# An antibody against an Hpt domain-containing protein

The surface this antibody Fv covers is made of two short loops and their flanking helices on an Hpt domain-containing protein from an uncultured Desulfovibrio species. One loop is acidic, the other has mostly small residues, and arginines lie beside them.

Target: MGEHFLDVKEALPRVGGNETLYRKLLGTFMEDERETAVQVEGALRNDDRDTAWKLVHNLKGAAANLGAKPLASAAFELEMAIRAGADTAALLGRFSRTLTDTLVAMATYRSA

Starting design: VH: QVQLQQPGAELVKPGASVKLSCKASGYDISKHVMHWVKQRPGRGLEWIGRISPFDGVAAYNEKFKSKATLTVDKPSSTAYMALSSLTSADSAVYYCARLANGGKNSRSYWGQGTTLTVSS VL: QAVVTQESALTTSPGETVTLTCRSSTGAVTTGNNVNWVQEKPDHLFTGLIGGTSNRAPGVPARFSGSLIGDKAALTITGGQTEDEAIYFCALIGVSGTVFGGGTKLTVL

Co-folded model of the target and the binder:
């Protein structure tokens, strides 16, 4: 299940193969981003695209560095729609589901 | 109350450049995409481009990529559109607009337009 | 480059229902296009009617509604009024850009 959402083989070299550091970074990401989808939804509901953009943009960068490719992709598409003033409802749904699945994959990797 | 304030008119010579302003009040300009639109008599509305104040990145209609440059000055709450190498085809009314994004408040806001006349 | 096509002119009568449409050359219009409908009255008076494809702006009369019909966006005026005589534009908003339709001149006789 988790390999689709988290590409450890690609990401681990970016931290010098240091698996202890990688697991710590995953833990930090999980702690920091647990509520991000709810926060983005709230910002968009309040017509606060600046806050929504910042949350998604920051998550995208961190997810990419950690090998969370589906999440980084979902964040990229949502970020582009926010930037354009385009509709965000379907993209937010995909982002939220992918975040949930990615956090599960990260938790599974950390406990192995 | 949201307002987009534009100068009423500009008169310029062919070949010159002009910088059109759009002052936003009643909201934080840094939180919303700003669009620019051209209207000539009988020709409807042409989208020129947008600027996202979040990262300062503009996107342009291909037709206007070499004509228009969009910027935002956050401290003054003012969006700008620079038009270069002006010709009579650039004579038009130019609007700034904040388009509706589908949230609970689905209102678009439009400036009153600047009438640009390019005349020799 | 997408072209957005609207009826150039439509005529209706007070009390009648009229539907204006907005078609894209690149495919079906979807909610992803965040369709905006804007009314232009004389002296370049622009009033936003609909955003988010179907969301009526505050203060816009309930007779205006936005929807998707088949592959097109639609603005329906249920029980049109003489003051509804205007030019109506749709805009399709997307990641690659925004495209306005050519506008529909609505005449109310």
């Amino acid at each position: 299940m988790g390999e689709h959402f988290l590409d450890v083989k690609e990401a681990l070299p970016r931290v010098g193969g240091n698996e202890t550091l990688y697991r710590k970074l995953l833990g930090t990401f999980m702690e920091d981003e647990r509520e991000t989808a709810v926060q983005v939804e709230g910002a968009l509901r309040n017509d606060d695209r600046d806050t929504a953009w910042k949350l998604v943009h920051n998550l995208k960068g961190a997810a990419a560095n950690l090998g969370a490719k589906p999440l980084a992709s979902a964040a990229f598409e949502l970020e582009m729609a926010i930037r354009a003033g385009a509709d965000t409802a379907a993209l937010l749904g995909r982002f939220s589901r992918t975040l949930t699945d990615t956090l599960v994959a990260m938790a599974t990797y950390r406990s192995a | 109350q949201v307002q987009l304030q534009q100068p009423g008119a500009e008169l310029v010579k062919p070949g010159a450049s002009v910088k059109l302003s759009c002052k936003a009040s009643g909201y934080d300009i840094s939180k919303h995409v700003m669009h620019w639109v051209k209207q000539r008599p009988g020709r409807g509305l042409e989208w020129i481009g947008r600027i996202s104040p979040f990262d300062g990145v503009a996107a342009y209609n291909e037709k206007f990529k070499s004509k228009a440059t969009l910027t935002v000055d956050k401290p003054s709450s003012t969006a700008y559109m620079a038009l270069s190498s002006l010709t009579s085809a650039d004579s038009a009314v130019y609007y700034c607009a904040r388009l509706a994004n589908g949230g609970k408040n689905s209102r678009s806001y439009w400036g009153q337009g600047t009438t640009l006349t390019v005349s020799s | 480059q997408a072209v957005v096509t609207q009826e150039s002119a439509l005529t209706t009568s007070p009390g009648e229902t009229v539907t204006l449409t907005c078609r894209s050359s690149t495919g079906a219009v979807t909610t992803g296009n965040n369709v905006n409908w804007v009314q232009e009255k004389p002296d370049h008076l622009f009033t936003g009617l609909i955003g988010g494809t179907s969301n009526r702006a505050p203060g816009v009369p309930a007779r205006f509604s936005g929807s998707l019909i088949g592959d097109k966006a639609a603005l329906t005026i249920t029980g049109g009024q003489t003051e509804d005589e205007a030019i109506y534009f749709c805009a399709l908003i997307g990641v690659s850009g925004t495209v306005f339709g050519g506008g529909t001149k609505l005449t109310v006789l």

Binder residues are marked heavy or light, and all others belong to the target. Numbering is sequential along each chain. Every structure and effect on binding here is computed, not measured. Each design is compared with its parent, the best design so far.

## The small-residue loop

Light Asn34 hydrogen-bonds to the Gly85 backbone, light Ile93 rests on Gly85, light Gly32 grazes Ala86 and Asp87, and heavy Arg107 has no lasting contact. Is heavy Arg107→Thr + light Gly32→Ser + light Asn34→Phe + light Ile93→Lys a stronger binder than the parent?

Prediction: No, far weaker. No reliable binding arrangement emerges. Larger side chains may crowd the loop, though no single mutation can be blamed.

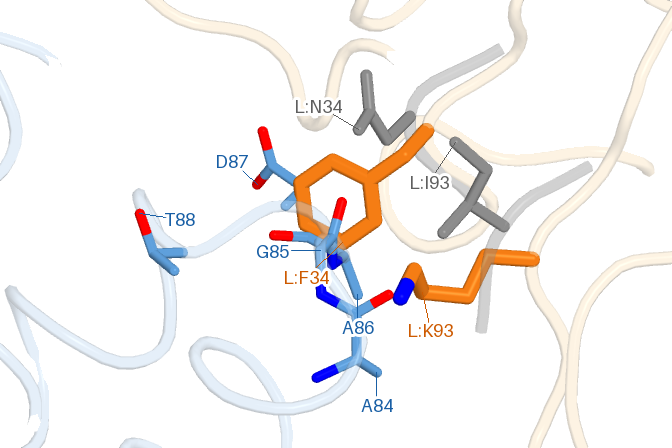
Light Asn34→Phe + light Ile93→Lys on the parent's pose near Gly85 and Ala86, with old side chains gray, new ones orange and target residues blue. Throughout, dashed lines are the polar contacts of just the one model drawn; the discussion ignores those that don't recur across predictions.

Does light Ile93→Phe alone, at the contact with Gly85, make a better binder?

Prediction: No, a much worse one. The antibody cannot be placed with confidence. Glycine leaves the target backbone exposed, and an aromatic ring probably fits against it less well than isoleucine.

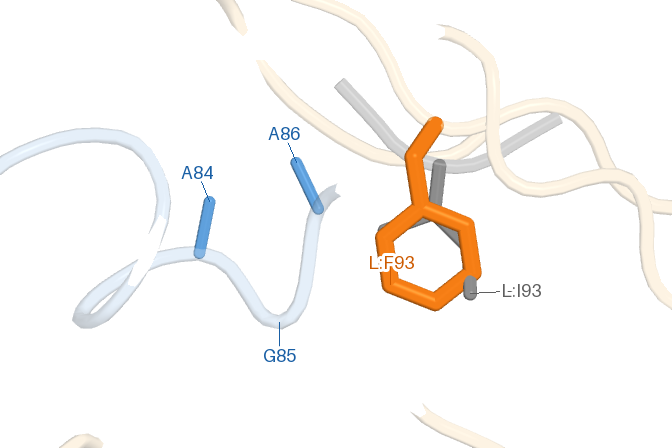
Light Ile93→Phe on the parent's pose, beside Ala84, Gly85 and Ala86.

## The charged patch and its surroundings

Heavy Phe54 lies against Arg49, Asp50, Trp53, Ile82 and Arg83. Light Gly94 brushes Ala84 and Ala86, while heavy Gly103 and heavy Arg107 lack stable contacts. Is a colleague right that heavy Phe54→Trp + heavy Gly103→Leu + heavy Arg107→Ile + light Gly94→Ser binds more poorly?

Prediction: No, it binds more strongly and becomes the parent. Heavy Trp54 keeps the same neighbours except Ile82, and heavy Leu103 reaches Leu44 and Arg45. The broader ring and added nonpolar contact may both help, but their effects are not separated.

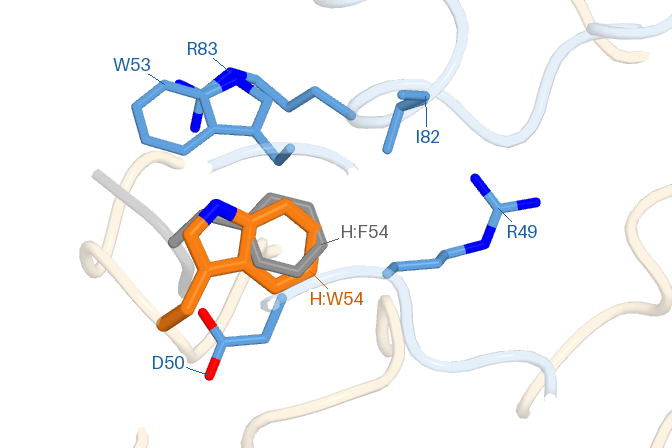
Heavy Phe54→Trp among Arg49, Asp50, Trp53, Ile82 and Arg83.

Heavy Ser30 skims Asp50, heavy Lys31 forms a salt bridge with Asp48, and heavy Asn101 and light Asn34 hydrogen-bond to Asp47 and Gly85, respectively. Would you expect heavy Ser30→Asp + heavy Lys31→Tyr + heavy Asn101→Val + light Asn34→His to loosen the hold?

Prediction: Yes, greatly. No dependable complex is found. Removing a positive charge and adding a negative one beside the acidic loop plausibly hurts, as could replacing the asparagines.

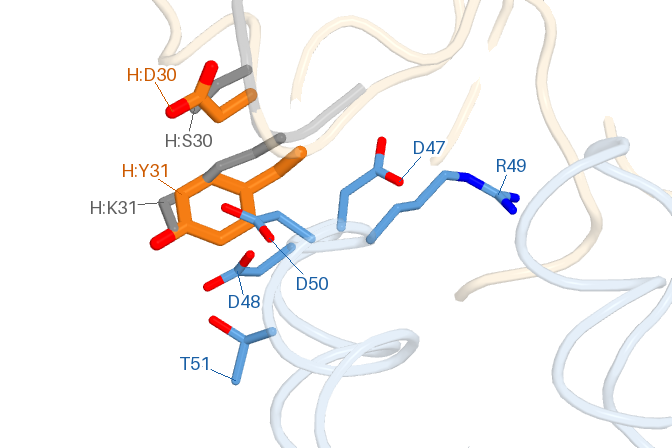
Heavy Ser30→Asp + heavy Lys31→Tyr on the parent's pose, near Asp47, Asp48 and Asp50.

Heavy Asp55 forms a salt bridge with Arg83, and heavy Leu103 leans on Leu44 and Arg45. Is heavy Asp55→Trp + heavy Leu103→Val stronger than the parent?

Prediction: No, far weaker. Its placement is too uncertain to assign contacts. Tryptophan cannot supply the negative charge, and the shorter valine may not reach the helix.

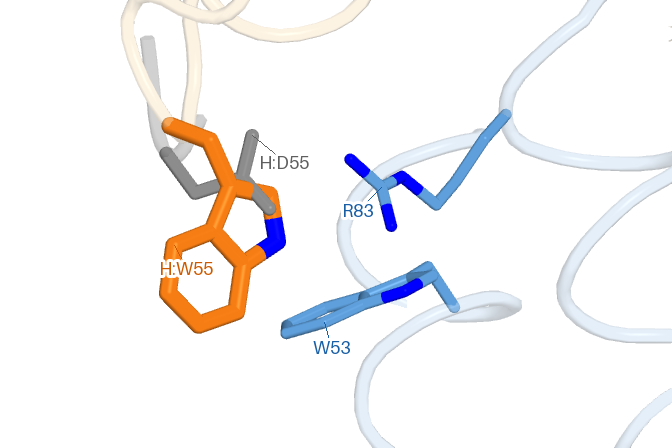
Heavy Asp55→Trp beside Trp53 and Arg83.

Heavy Ser52 only grazes Arg83, the charge partner of heavy Asp55. Does heavy Ser52→Gly + heavy Asp55→Leu improve the binder?

Prediction: No, it makes it much worse. Again no trustworthy pose appears. Loss of the acid is a likely cause, although glycine could also make the binder's loop too flexible.

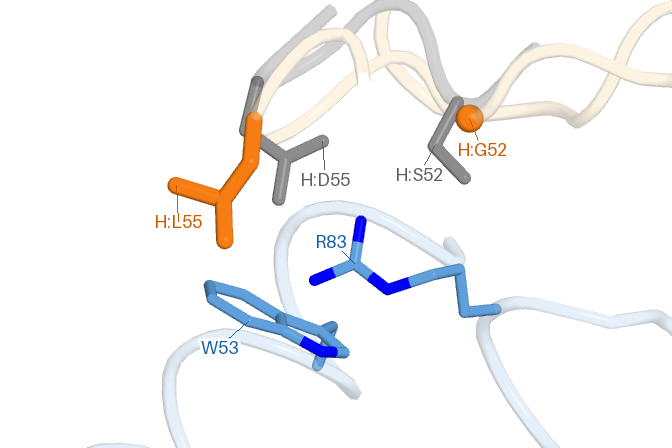
Heavy Ser52→Gly + heavy Asp55→Leu on the parent's pose, near Trp53 and Arg83.

Heavy Asp55 pairs with Arg83, heavy Asn101 hydrogen-bonds to Asp47, and light Thr31 and light Gly32 brush Asp87. Is it true that heavy Asp55→Glu + heavy Asn101→Met + light Thr31→Ile + light Gly32→Ser binds more poorly?

Prediction: Yes, it does. Heavy Glu55 keeps the salt bridge and light Ser32 gains a backbone hydrogen bond with Asp87, but heavy Met101 trades the Asp47 bond for contact with Arg49. That trade is one possible cost among the mutations.

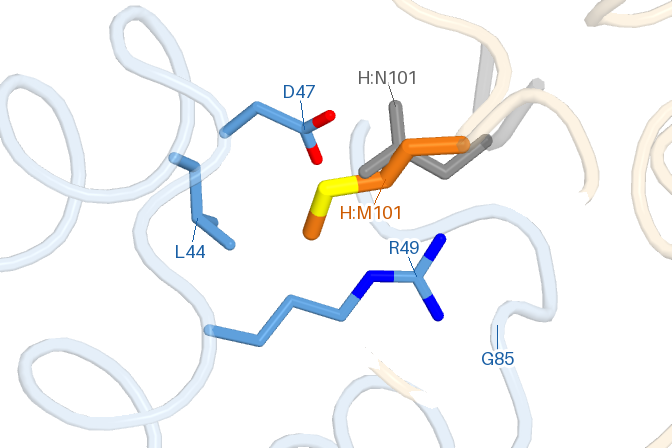
Heavy Asn101→Met near Leu44, Asp47, Arg49 and Gly85.

## Around Arg83 and Asp87

Heavy Pro53 has no lasting contact, and light Gly32 skims Ala86 and Asp87. Would you expect heavy Pro53→Ser + light Gly32→Ala to loosen the hold?

Prediction: No, it tightens it, and both mutations are carried forward. Light Ala32 makes a backbone hydrogen bond with Asp87, while heavy His32 loses a bond to Asp47. The previous, weaker design also had the Asp87 bond, so it does not guarantee a gain. Replacing proline may also let heavy Trp54 settle better.

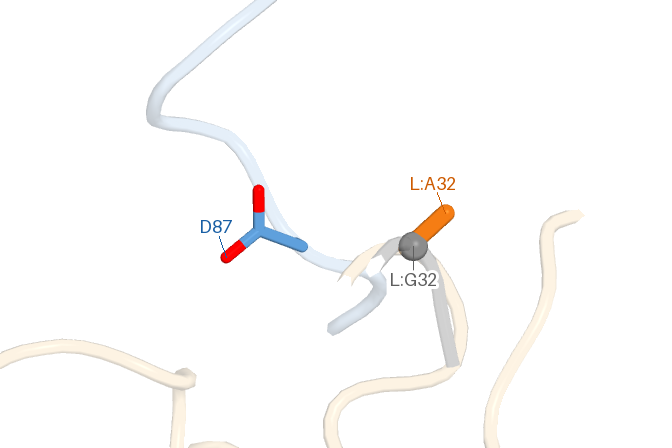
Light Gly32→Ala beside Asp87.

Heavy Arg50 hydrogen-bonds to the Arg83 backbone and rests on Ala84. Is heavy Arg50→Lys a stronger binder than the parent?

Prediction: No, weaker. Lysine keeps the charge and the hydrogen bond but loses Ala84, suggesting that the breadth of arginine's flat end matters.

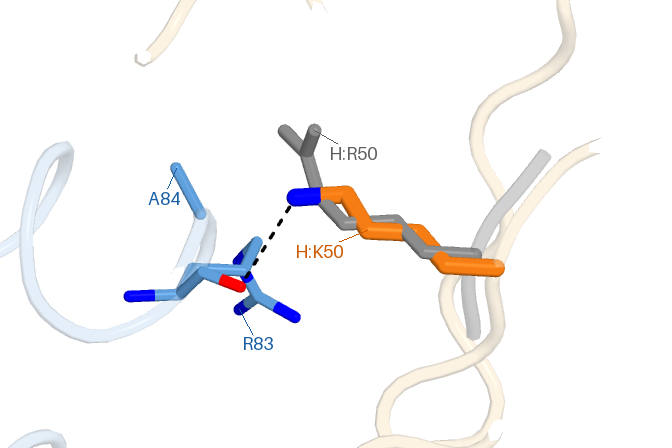
Heavy Arg50→Lys beside Arg83 and Ala84.

Heavy His32 hydrogen-bonds to the Asp47 backbone, and heavy Trp54 sits among Arg49, Asp50, Trp53 and Arg83. Does heavy His32→Tyr + heavy Trp54→Phe make a better binder?

Prediction: No, a far worse one. Heavy Tyr32 bonds to the Asp47 side chain and heavy Phe54 regains Ile82, but hydrogen bonds to Arg49 and Arg83 disappear elsewhere. Either ring change might shift how the antibody sits.

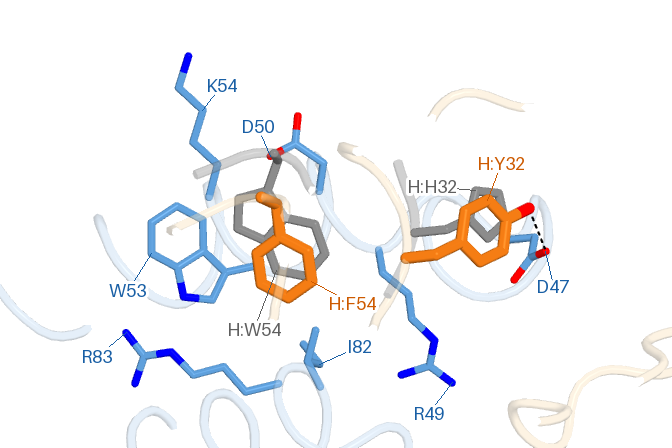
Heavy His32→Tyr + heavy Trp54→Phe near Asp47, Arg49, Trp53 and Arg83.

Heavy Arg50 still touches Ala84 and the Arg83 backbone. Is a colleague right that heavy Arg50→Tyr binds more poorly?

Prediction: No, binding is comparable, and the parent stays. Tyrosine gives up the hydrogen bond but lies against Arg83 and Ala84. Together with the lysine result, this suggests that a broad, flat group counts for more here than charge.

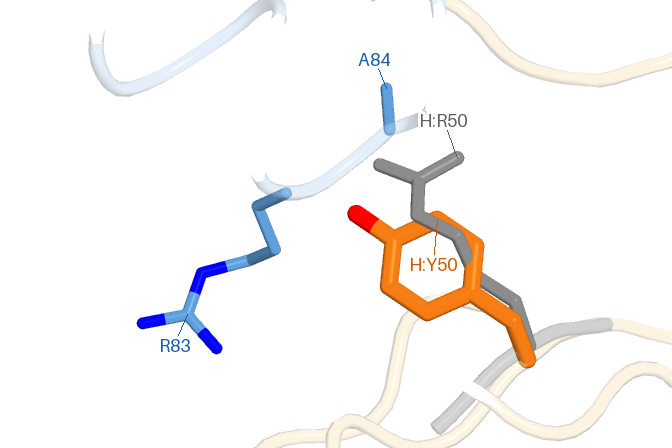
Heavy Arg50→Tyr beside Arg83 and Ala84.

## Around Asp47 and Arg49

Heavy Ser106 makes only glancing contact with Asp47. Would you expect heavy Ser106→Thr to loosen the hold?

Prediction: No, it tightens it, giving a new parent. Threonine itself has no stable contact, but heavy Val33 now meets Arg83, heavy Leu99 meets Arg49, and heavy Lys31 gains a backbone bond with Asp50. Bonds from heavy Asn101 to Asp47 and light Ala32 to Asp87 are lost. The benefit seems indirect, perhaps because the branched side chain reshapes its loop.

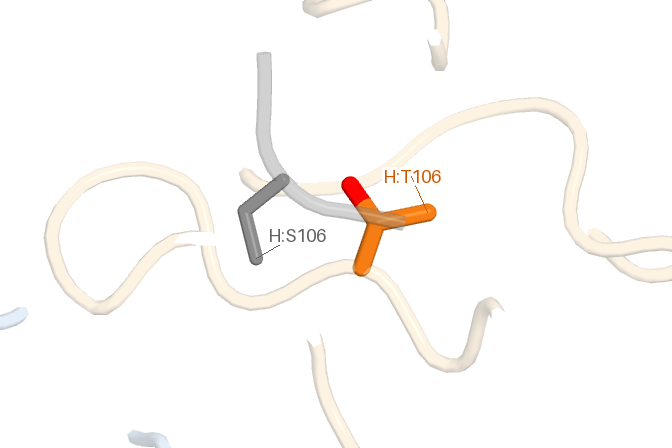
Heavy Ser106→Thr, with the earlier binder laid onto the new pose.

Heavy Trp54 contacts Arg49, Asp50, Trp53 and Arg83. Is heavy Trp54→Tyr stronger than the parent?

Prediction: No, far weaker. Tyrosine loses Arg83, as do heavy Val33 and the hydrogen bond from heavy Ser52. Tryptophan's double ring probably spans this site in a way that supports its neighbours.

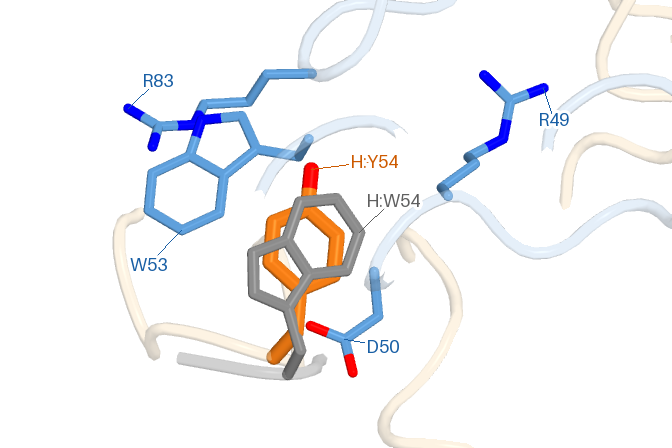
Heavy Trp54→Tyr among Arg49, Asp50, Trp53 and Arg83.

Heavy Lys31 pairs with Asp48, heavy Leu103 covers Leu44 and Arg45, heavy Asn105 hydrogen-bonds to Arg49, Ala86 and Thr88, and light Val95 touches Met80 and Ala81. Does heavy Lys31→Arg + heavy Leu103→Ala + heavy Asn105→Arg + light Val95→Ile improve the binder?

Prediction: No, it makes it much worse. Heavy Arg31 keeps the salt bridge and adds a bond to Thr51. However, heavy Ala103 scarcely reaches the helix, heavy Arg105 finds no steady partner, and light Ile95 loses Ala81. These losses likely outweigh the gain.

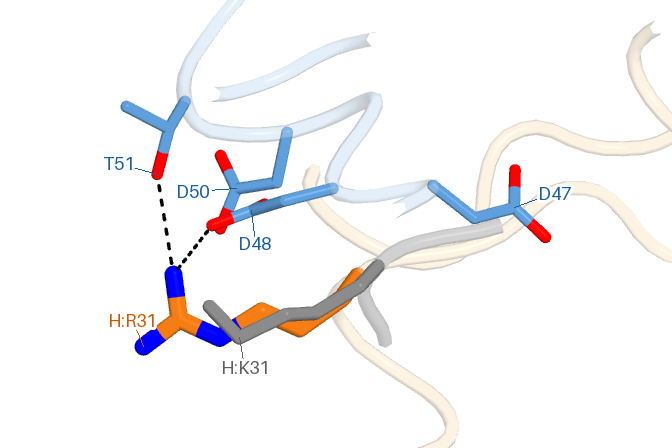
Heavy Lys31→Arg near Asp47, Asp48, Asp50 and Thr51.

Heavy Arg50 rests on Ala84, and heavy Asn101 bonds to Asp47 through its own backbone. Is it true that heavy Arg50→Met + heavy Asn101→His binds more poorly?

Prediction: Yes, it does. Heavy Met50 keeps Ala84 and heavy His101 engages Asp47 and Arg49, yet the contacts gained with heavy Thr106 vanish. The pair may undo that rearrangement.

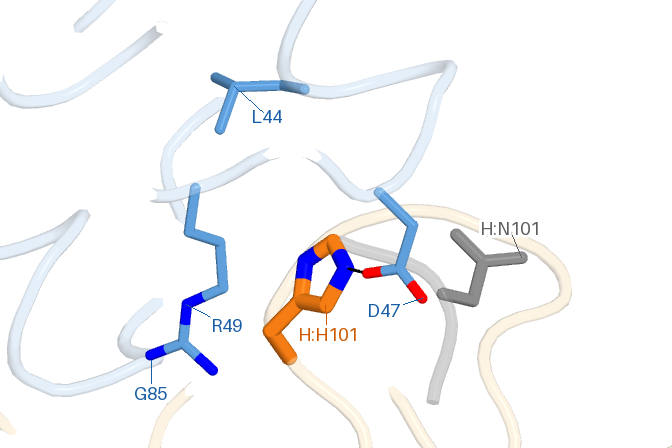
Heavy Asn101→His near Asp47 and Arg49, with the parent laid onto the new pose.

## The whole interface

The best design carries heavy Pro53→Ser + heavy Phe54→Trp + heavy Gly103→Leu + heavy Ser106→Thr + heavy Arg107→Ile + light Gly32→Ala + light Gly94→Ser. It is predicted to bind far better than the starting design, with a confidently modelled interface.

Final design: VH: QVQLQQPGAELVKPGASVKLSCKASGYDISKHVMHWVKQRPGRGLEWIGRISSWDGVAAYNEKFKSKATLTVDKPSSTAYMALSSLTSADSAVYYCARLANGLKNTISYWGQGTTLTVSS VL: QAVVTQESALTTSPGETVTLTCRSSTGAVTTANNVNWVQEKPDHLFTGLIGGTSNRAPGVPARFSGSLIGDKAALTITGGQTEDEAIYFCALISVSGTVFGGGTKLTVL

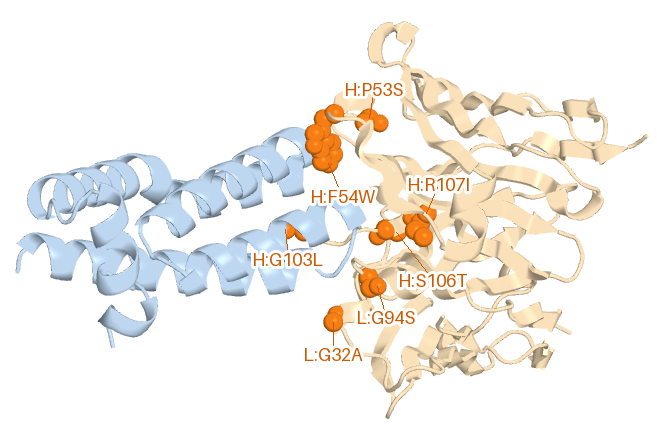
The final complex, with the target pale blue, the binder pale orange and the mutated side chains as orange spheres.

What does this target want from a binder?

The predictions favor tryptophan at heavy 54, spanning Arg49 to Arg83, and a broad, flat arginine or tyrosine at heavy 50 against Ala84. They also favor isoleucine at light 93 over Gly85, and threonine at heavy 106, apparently for loop shape. Single mutations support each of these choices.

With less certainty, since these positions changed only alongside others, they favor complementary charges: heavy Lys31 for Asp48 and heavy Asp55 for Arg83. The same caution applies to nonpolar reach from heavy Leu103 and hydrogen bonds from heavy His32, heavy Asn101, heavy Asn105 and light Asn34. Heavy Arg98 pairs with Asp47 but is never varied.

The predictions argue against bulky groups at the Gly85 loop, a smaller ring at heavy 54, lysine at heavy 50, and removing the charged partners of Asp48 and Arg83.